Designing an antibody Fv against a Lachnospiraceae HTH-like domain-containing protein

The target is an HTH-like domain-containing protein from Lachnospiraceae: MEEVFAELHNAYTNLAEGQKSCMICLVSIRNARQIIDSGINLRELLEYSQVPLHYRKEVSLGLNLSKYVKEK

The starting Fv, with VH and VL each numbered sequentially: VH: QVQLQESGPGLVKPSETLSLTCTVSGFFIDRSTFSWIRQPPGKGLEWIGYIYYDGNTYFHSPLKSRVTISVDTSKNQFSLKLSSVTAADTAVYYCAKLFRAYEEKGPPVLAFAYWGQGTLVTVSS VL: DIQMTQSPSSLSASVGDRVTITCRASENIGIYLAWYQQKQGKAPKLLLYAVDELYDGVPSRFSGSGSGTDYTLTISSLQPEDFATYFCQHNDDNTATFGQGTKLEIK

Predicted complex (target, then binder):
């Protein structure tokens, strides 16, 4: 889970404003199995990743999309 | 699911040390910030102190000289020790986990989102 | 140290009433204010953080407002389960301070 927290943090801190939502969604798709298996709630996931809580919907969307798609 | 449960003696003699343990489950303890809060019967809430996941502690000024808060990550526990107790230390003691809501600008907003059930500690001879 | 003063200390109201509880800080505290509900014999529950943000599972009849030193909690239509004691709370990196509480009783 430490790598997931770091990936979310890096997506938030290292990208331009218009790209943060997309990359946070993509990181959530990439790590969906590990996030779901951990049982962490999304509020805590963002807290531990030091990402503003309003990105919770991008994570939720990514987890839902992971049923149908994966990263190229 | 996050759960917190206080445990320890319900009766402590004056001048002795009050010692409580909080057992925690359902989250990453090494990424969490914890606190002790107390409430004298019929009175308001008094914050005792924090312990941050990096090991830093902060205490309510009037209690600072008597309080120790520690964490044992191998047991998923954190503890409170309050030395030299008097009748004024009679209270319900709660353990809690802080919620940190990160903001785009400025420090995180902090709130006590998860609470144990509380345990009454009576200081009496 | 920051002092948090609630008013009123207690009030009586009927189901369906609109209720307002106030909290005054001794200095400007910005958005760093939360509200808690405590029923007799139970642990407090977080209602609102950052002045006006509802915590998960909190009914929308609860709302918060304010800035600077003056803050309010509003219950738009009081329900039987809302009879409780309410606390405001300020915190920064190093400290936390609760108001003295406001007891809301059935009329």
């Amino acid at each position: 889970m430490e790598e997931v927290f770091a990936e979310l943090h890096n997506a938030y801190t290292n990208l331009a404003e218009g790209q943060k939502s997309c990359m946070i969604c993509l990181v959530s798709i990439r790590n969906a199995r590990q996030i779901i298996d951990s049982g962490i709630n999304l509020r805590e996931l963002l807290e531990y990743s030091q990402v503003p809580l309003h990105y919770r919907k991008e994570v939720s969307l990514g987890l839902n999309l992971s049923k149908y798609v994966k990263e190229k | 699911q996050v759960q917190l449960q206080e445990s320890g003696p319900g009766l402590v003699k004056p001048s002795e040390t009050l010692s409580l343990t909080c057992t925690v489950s359902g989250f990453f303890i090494d990424r969490s910030t914890f606190s002790w809060i107390r409430q004298p019967p019929g009175k308001g809430l008094e914050w005792i102190g924090y312990i941050y996941y990096d090991g830093n502690t902060y205490f309510h000024s009037p209690l600072k000289s008597r309080v120790t808060i520690s964490v044992d990550t191998s047991k998923n526990q954190f503890s409170l020790k309050l030395s030299s107790v008097t009748a004024a230390d009679t209270a319900v003691y709660y353990c809690a986990k802080l919620f940190r809501a990160y903001e785009e600008k400025g420090p995180p907003v902090l709130a006590f989102a998860y609470w144990g059930q509380g345990t009454l500690v009576t200081v009496s001879s | 140290d920051i002092q948090m003063t609630q008013s009123p200390s207690s009030l009586s109201a009927s189901v369906g009433d609109r209720v307002t509880i106030t909290c005054r800080a001794s200095e400007n505290i910005g958005i760093y204010l939360a509200w808690y509900q405590q029923k007799q014999g139970k642990a407090p529950k977080l209602l609102l953080y950052a002045v006006d943000e509802l915590y998960d599972g909190v009914p929308s009849r609860f709302s918060g407002s304010g800035s600077g030193t003056d803050y309010t909690l509003t219950i738009s239509s009081l329900q039987p389960e809302d009879f409780a004691t309410y606390f405001c709370q300020h915190n920064d990196d190093n400290t936390a301070t609760f108001g003295q509480g406001t007891k809301l009783e059935i009329k």

All structures and effects on binding described here are predicted by computation, and none is measured.

1. What does VL Y49F do to the starting design? Predicted binding is about unchanged, so the start remains the incumbent. The framework tyrosine only grazes target L53, whereas phenylalanine, lacking the hydroxyl, rests against target R43 and L53. VH Y102 also gains a backbone-to-backbone hydrogen bond with target L53, and VH E104 settles against target P52 and H54. Extra contacts need not bring a predicted gain.

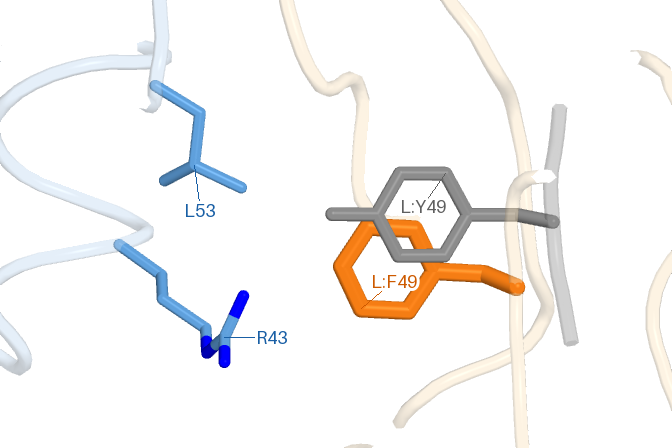
VL Y49F beside target R43 and L53, with the old side chain gray, the new one orange and target residues blue. These views use one predicted model apiece and draw its polar contacts as dashes; the text follows the consensus of the predictions, so the two can differ.

2. How does VH Y53E+N56S+L98D+R100P fare? The predicted loss is large, and the variant cannot be placed reliably on the target. In the incumbent, VH R100 lies against target E47 and hydrogen-bonds to it through its backbone. Proline restricts the backbone and has no amide hydrogen, while VH D98 could bring a like charge near the same glutamate. Either might hurt, but neither is tested alone.

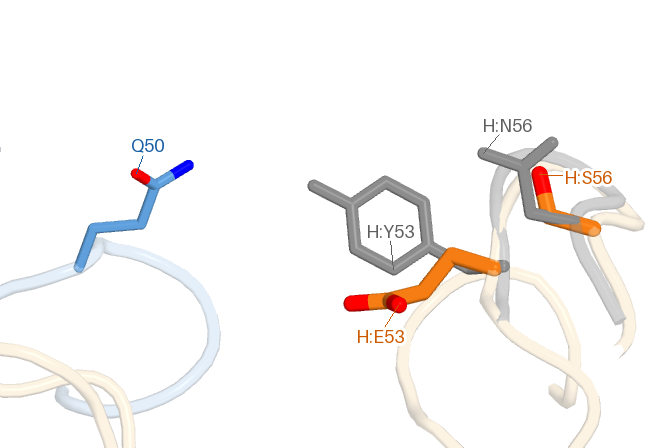
VH Y53E+N56S overlaid on the earlier design's pose, with target Q50.

3. What about VH L98K+E103W together with VL D56W? This is predicted to impair binding severely, leaving no trustworthy model of the complex. The original VH residues only skim the target, but VL D56 forms salt bridges with target R43 and R56. Tryptophan offers those arginines no negative charge, which may contribute, though the VH mutations could matter as much or more.

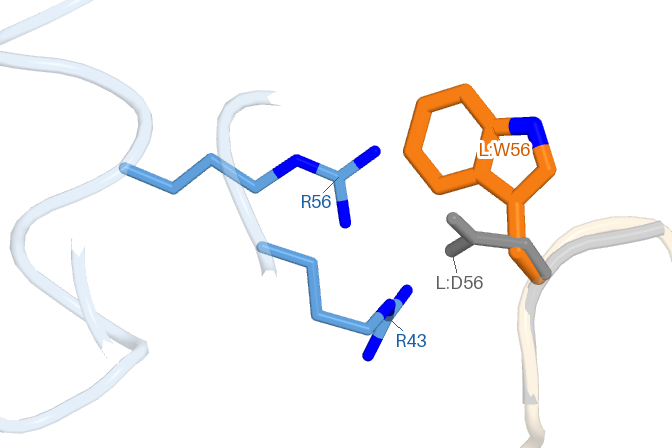
VL D56W overlaid on the earlier design's pose, with target R43 and R56.

4. Where does VH F27L with VL Y49F+D56E lead? To a predicted gain, and this variant becomes the incumbent. VH L27 brushes target S38 instead of E44 and Y48, and VL F49 lies against target L53. The longer VL E56 keeps the salt bridge to target R43 but gives up target R56. VH K97 gains a hydrogen bond to target Y48, VH Y102 its backbone bond to target L53, and VH E104 contact with target H54. VL Y49F was neutral alone, so the gain presumably needs at least one of its companions.

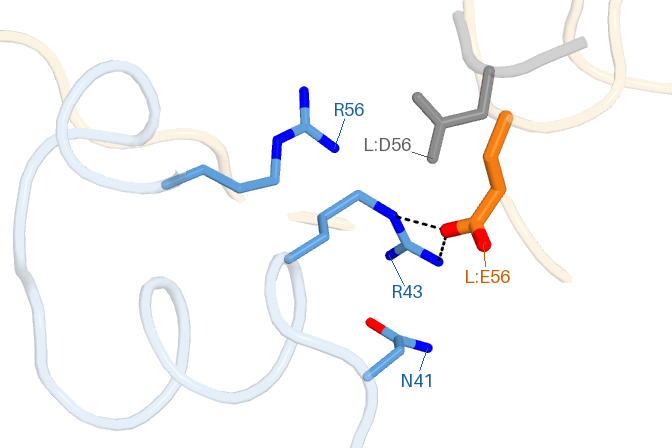
VL D56E with target N41, R43 and R56.

5. What follows from VH F28W+F99Q+R100N? The predicted effect is strongly negative, and no dependable binding geometry emerges. VH F28 nestles among target M1, F5, I40 and Y48, a largely hydrophobic patch where tryptophan may be too bulky. VH F99 and R100 lean on target R43 and E47 respectively, so several contact points change at once and the cause stays open.

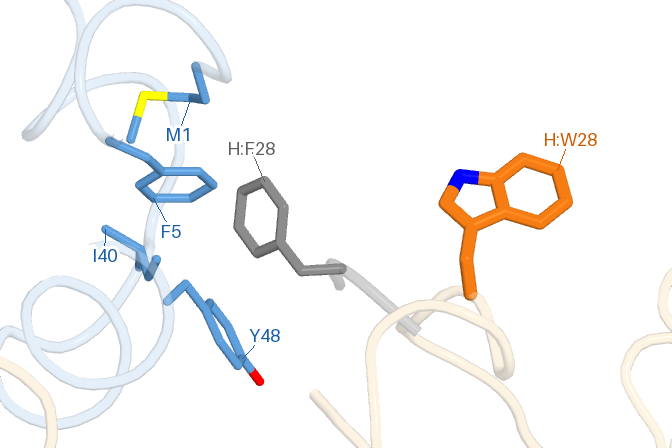
VH F28W overlaid on the earlier design's pose, with target M1, F5, I40 and Y48.

6. What does VL I31K bring? It is predicted to improve binding and joins the incumbent. This CDR-L1 position trades a hydrophobic side chain for a positive one, but neither keeps in touch with the target. The contacts do not explain the gain.

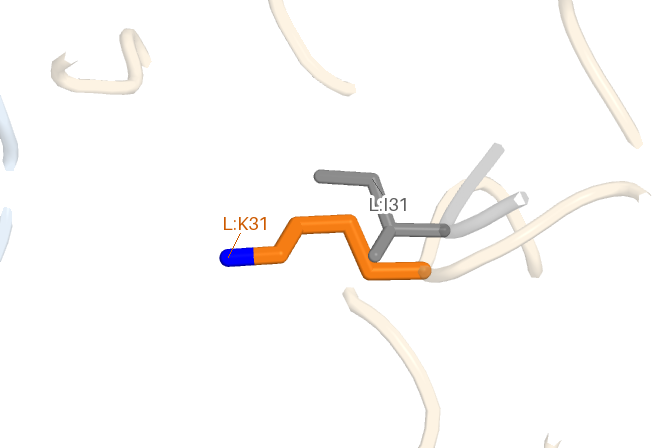
VL I31K, with no target residue near enough to draw.

7. How does VH D30K+K97R+Y102H compare? It gives a large predicted loss. Much looks attractive: VH K30 removes a like charge near target E2, and VH R97 forms a salt bridge with target E47 while still bonding to target Y48. However, VH H102 lacks the tyrosine's backbone hydrogen bond to target L53, and VH E104 loses its bond to target Y55. The seating of CDR-H3 may matter more than the improved charge pairing.

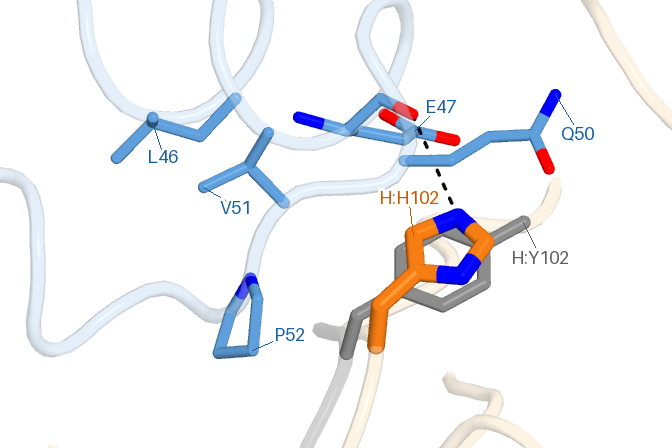
VH Y102H with target L46, E47, Q50, V51 and P52.

8. And VH L98N on its own? The predicted effect is negative, so leucine stays. Both side chains sit in CDR-H3 at the fringe of target E47, and the contacts show no cause. Replacing a hydrophobic residue with a polar amide might alter how the loop is supported.

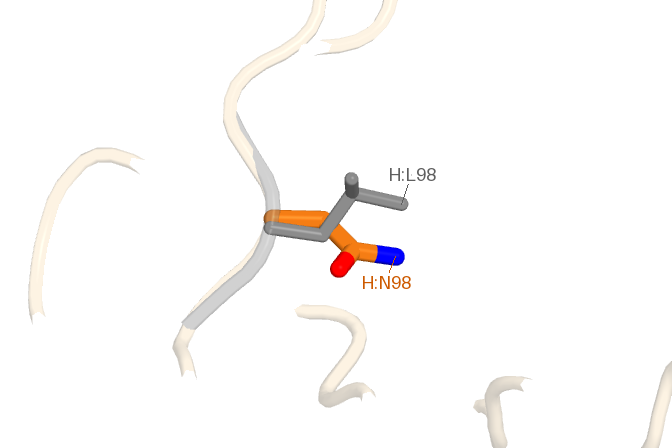
VH L98N, shown without target residues.

9. What happens with VH R100N and VL F49Y+E56D? Binding is predicted to be greatly impaired. VH N100 preserves the arginine's contacts with target E47, VL D56 still pairs with target R43, and VH Y53 even gains a hydrogen bond to target Q50. VL Y49 has only a glancing contact with target L53, but that hardly accounts for a loss this size.

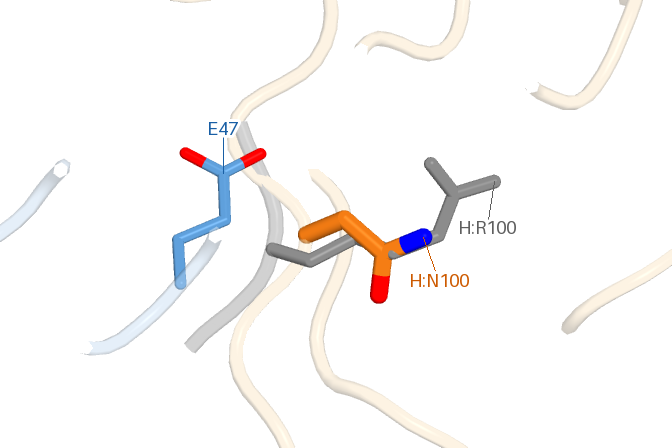
VH R100N with target E47.

10. What is the effect of VL F49W? A predicted loss, and phenylalanine is kept. Both rings lie against target L53, so the larger one finds no new partner. Tryptophan may fit this framework position less comfortably, although the contacts cannot confirm that.

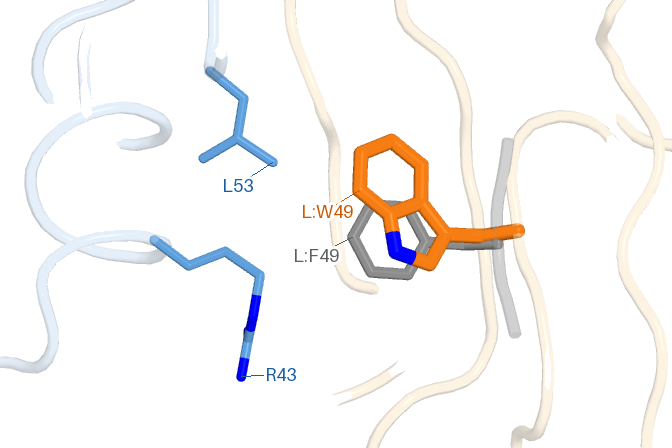
VL F49W with target R43 and L53.

11. How does the incumbent respond to VH D30Y+P107G with VL E56D? The predicted effect is strongly negative. VH Y30 replaces a like-charge encounter with packing against target E2, F5 and Y48, and VL D56 bridges to target R56 as well as R43. Against that, VH K97 loses its hydrogen bond to target Y48. VH position 107 makes no lasting target contact, but glycine in place of proline could loosen CDR-H3. No single mutation can be blamed.

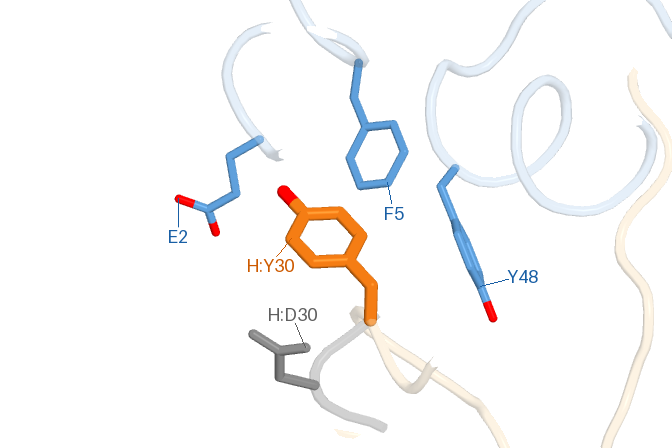
VH D30Y with target E2, F5 and Y48.

12. What comes of VH S32I+Y58N+L98N+F99V? A predicted gain, and all four mutations pass into the incumbent. VH I32 presses against target Y48, which serine scarcely reached, plausibly giving that ring a better hydrophobic partner. VH V99 retains contact with target R43, and VH N58 has no stable partner on the target. VL F49, E53 and E56 gain packing against target R43, L53 and N41 respectively, while VH F28 lets go of target I40 and VH K97 loses its bond to target Y48. VH L98N was unfavorable alone, so its cost is either outweighed or altered here.

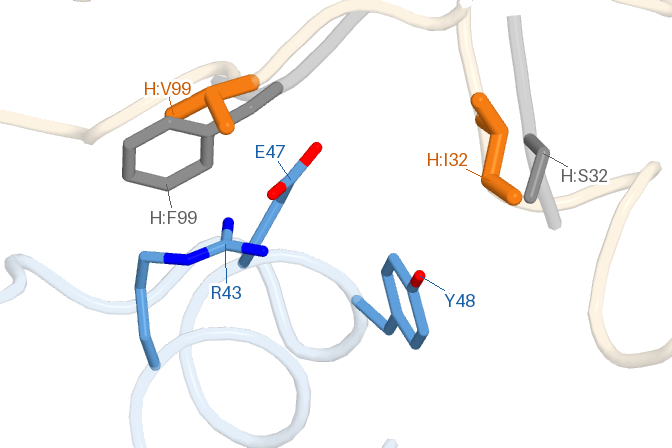
VH S32I+F99V with target R43, E47 and Y48.

13. What does VH N98K do? It produces a large predicted loss, with no convincing placement on the target. Asparagine sits at the edge of target E47, so lysine might seem a natural partner for that acid. Yet every variant with a charge of either sign here has fared badly, suggesting that this part of CDR-H3 accommodates charge poorly.

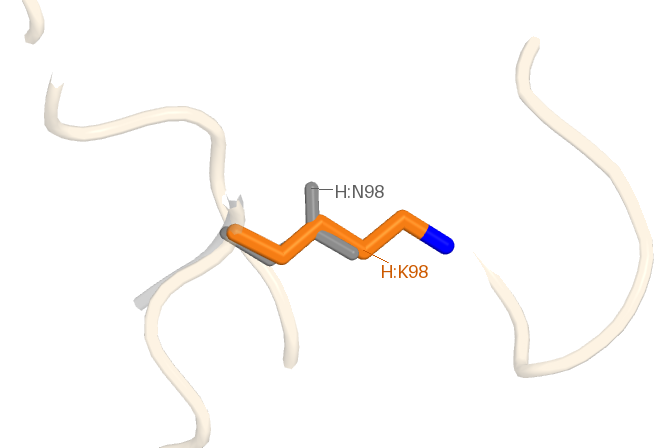
VH N98K, with no target residue close enough to show.

14. What of VH R31K+A101G+E104D with VL E56D? These are predicted to impair binding greatly, and the bound arrangement becomes uncertain. VH R31 forms a salt bridge with target E2, lies against target F5 and Y48, and bonds to the latter's backbone. VH E104 hydrogen-bonds to target Y12, H54 and Y55. Lysine and aspartate preserve charge but change shape and reach, which may disrupt these networks. Added flexibility at VH G101 or the shorter VL D56 could also contribute.

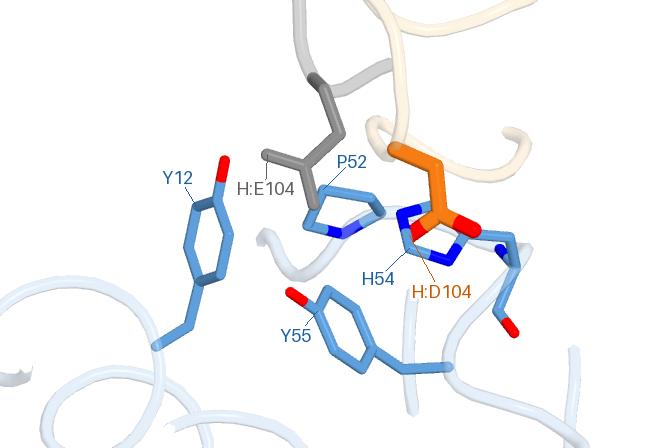
VH E104D overlaid on the earlier design's pose, with target Y12, P52, H54 and Y55.

15. How does VH I32S+V99Y+E103L with VL E56D turn out? The predicted effect is negative. VH Y99 reaches target E47 as well as R43, and VH L103, like the glutamate, only skims target P52. VH S32 largely withdraws from target Y48, while VL D56 trades packing against target N41 and R43 for an added salt bridge to target R56. The lost packing may outweigh the additions.

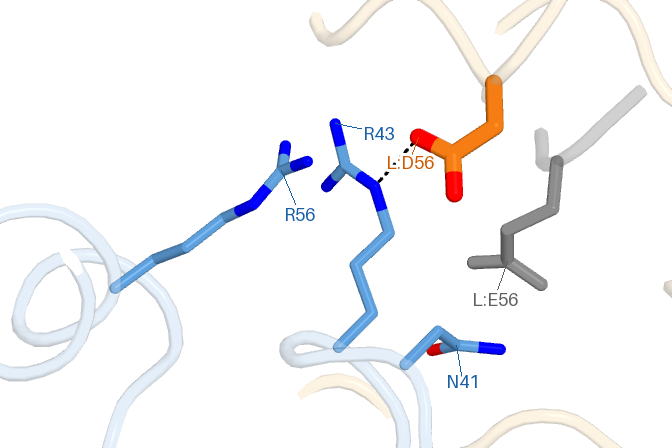
VL E56D with target N41, R43 and R56.

16. What results from VH A101L? The predicted loss is large, and the Fv finds no well-defined position on the target. Alanine just brushes target L53, and leucine could in principle extend that hydrophobic contact. The outcome suggests instead that this spot in CDR-H3 has little room.

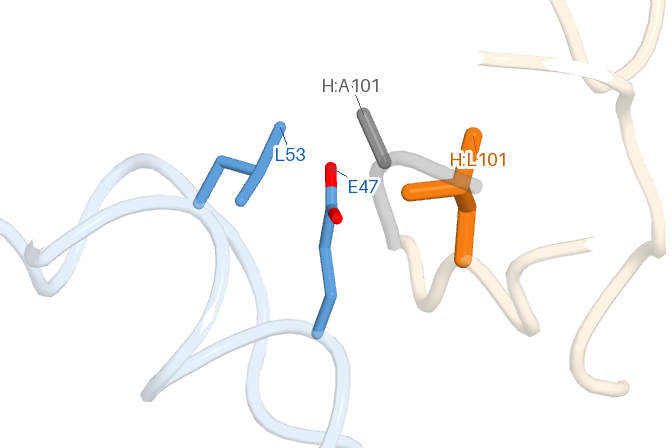
VH A101L with target E47 and L53.

17. What does VL E53H change? The predicted effect is strongly negative, and the incumbent stands. Histidine still rests against target L53, but the glutamate's salt bridge to target R56 disappears, and renewed contact between VH F28 and target I40 does not compensate. Because the mutation comes alone, it is good evidence that this CDR-L2 position benefits from a negative charge.

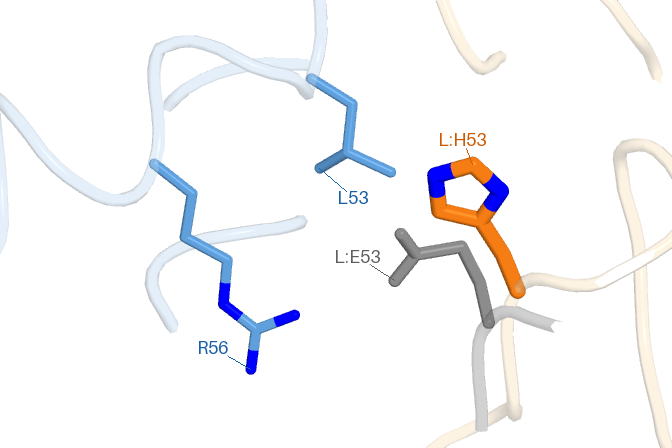
VL E53H with target L53 and R56.

The best design is variant 12, a large predicted gain over the start, carrying VH F27L+S32I+Y58N+L98N+F99V and VL I31K+Y49F+D56E: VH: QVQLQESGPGLVKPSETLSLTCTVSGLFIDRITFSWIRQPPGKGLEWIGYIYYDGNTNFHSPLKSRVTISVDTSKNQFSLKLSSVTAADTAVYYCAKNVRAYEEKGPPVLAFAYWGQGTLVTVSS VL: DIQMTQSPSSLSASVGDRVTITCRASENIGKYLAWYQQKQGKAPKLLLFAVDELYEGVPSRFSGSGSGTDYTLTISSLQPEDFATYFCQHNDDNTATFGQGTKLEIK

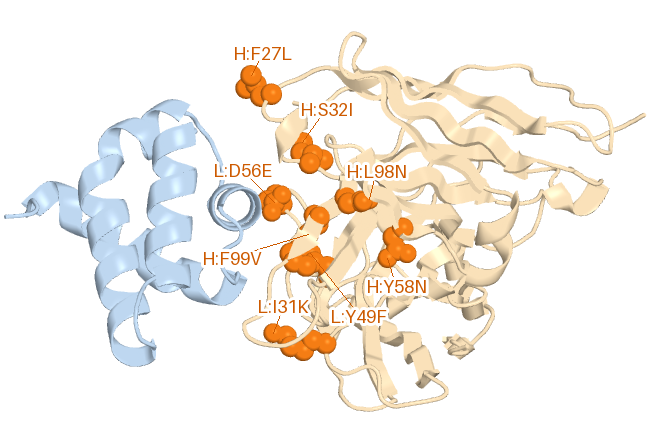
The final complex, with the target pale blue, the binder pale orange and side chains that differ from the start as orange spheres.

What, then, does this target want from a binder? Around target M1, F5 and Y48, the predictions favor hydrophobic packing from VH F28 and I32, with VH R31 reaching target E2. In CDR-H3, they favor a loop that sets VH K97 by target E44, V99 on target R43 and R100 on target E47. That loop also bonds VH Y102 to the backbone of target L53, and VH E104 to target Y12, H54 and Y55. These positions change only in combinations, so their individual worth is inferred.

On VL, the predictions favor acids facing the target's arginines: E53 for target R56, supported by a single mutation, and E56 for target R43, supported only in combinations. At VL position 49, beside target L53, they prefer phenylalanine to tryptophan, with tyrosine about equal in the starting design. They also favor VL K31, for no reason visible at the interface.

The predictions argue against charge at VH position 98, bulk at VH position 101 and removing the acid at VL position 53. They also counsel caution with proline and glycine swaps in CDR-H3, and with judging a mutation by the contacts it adds.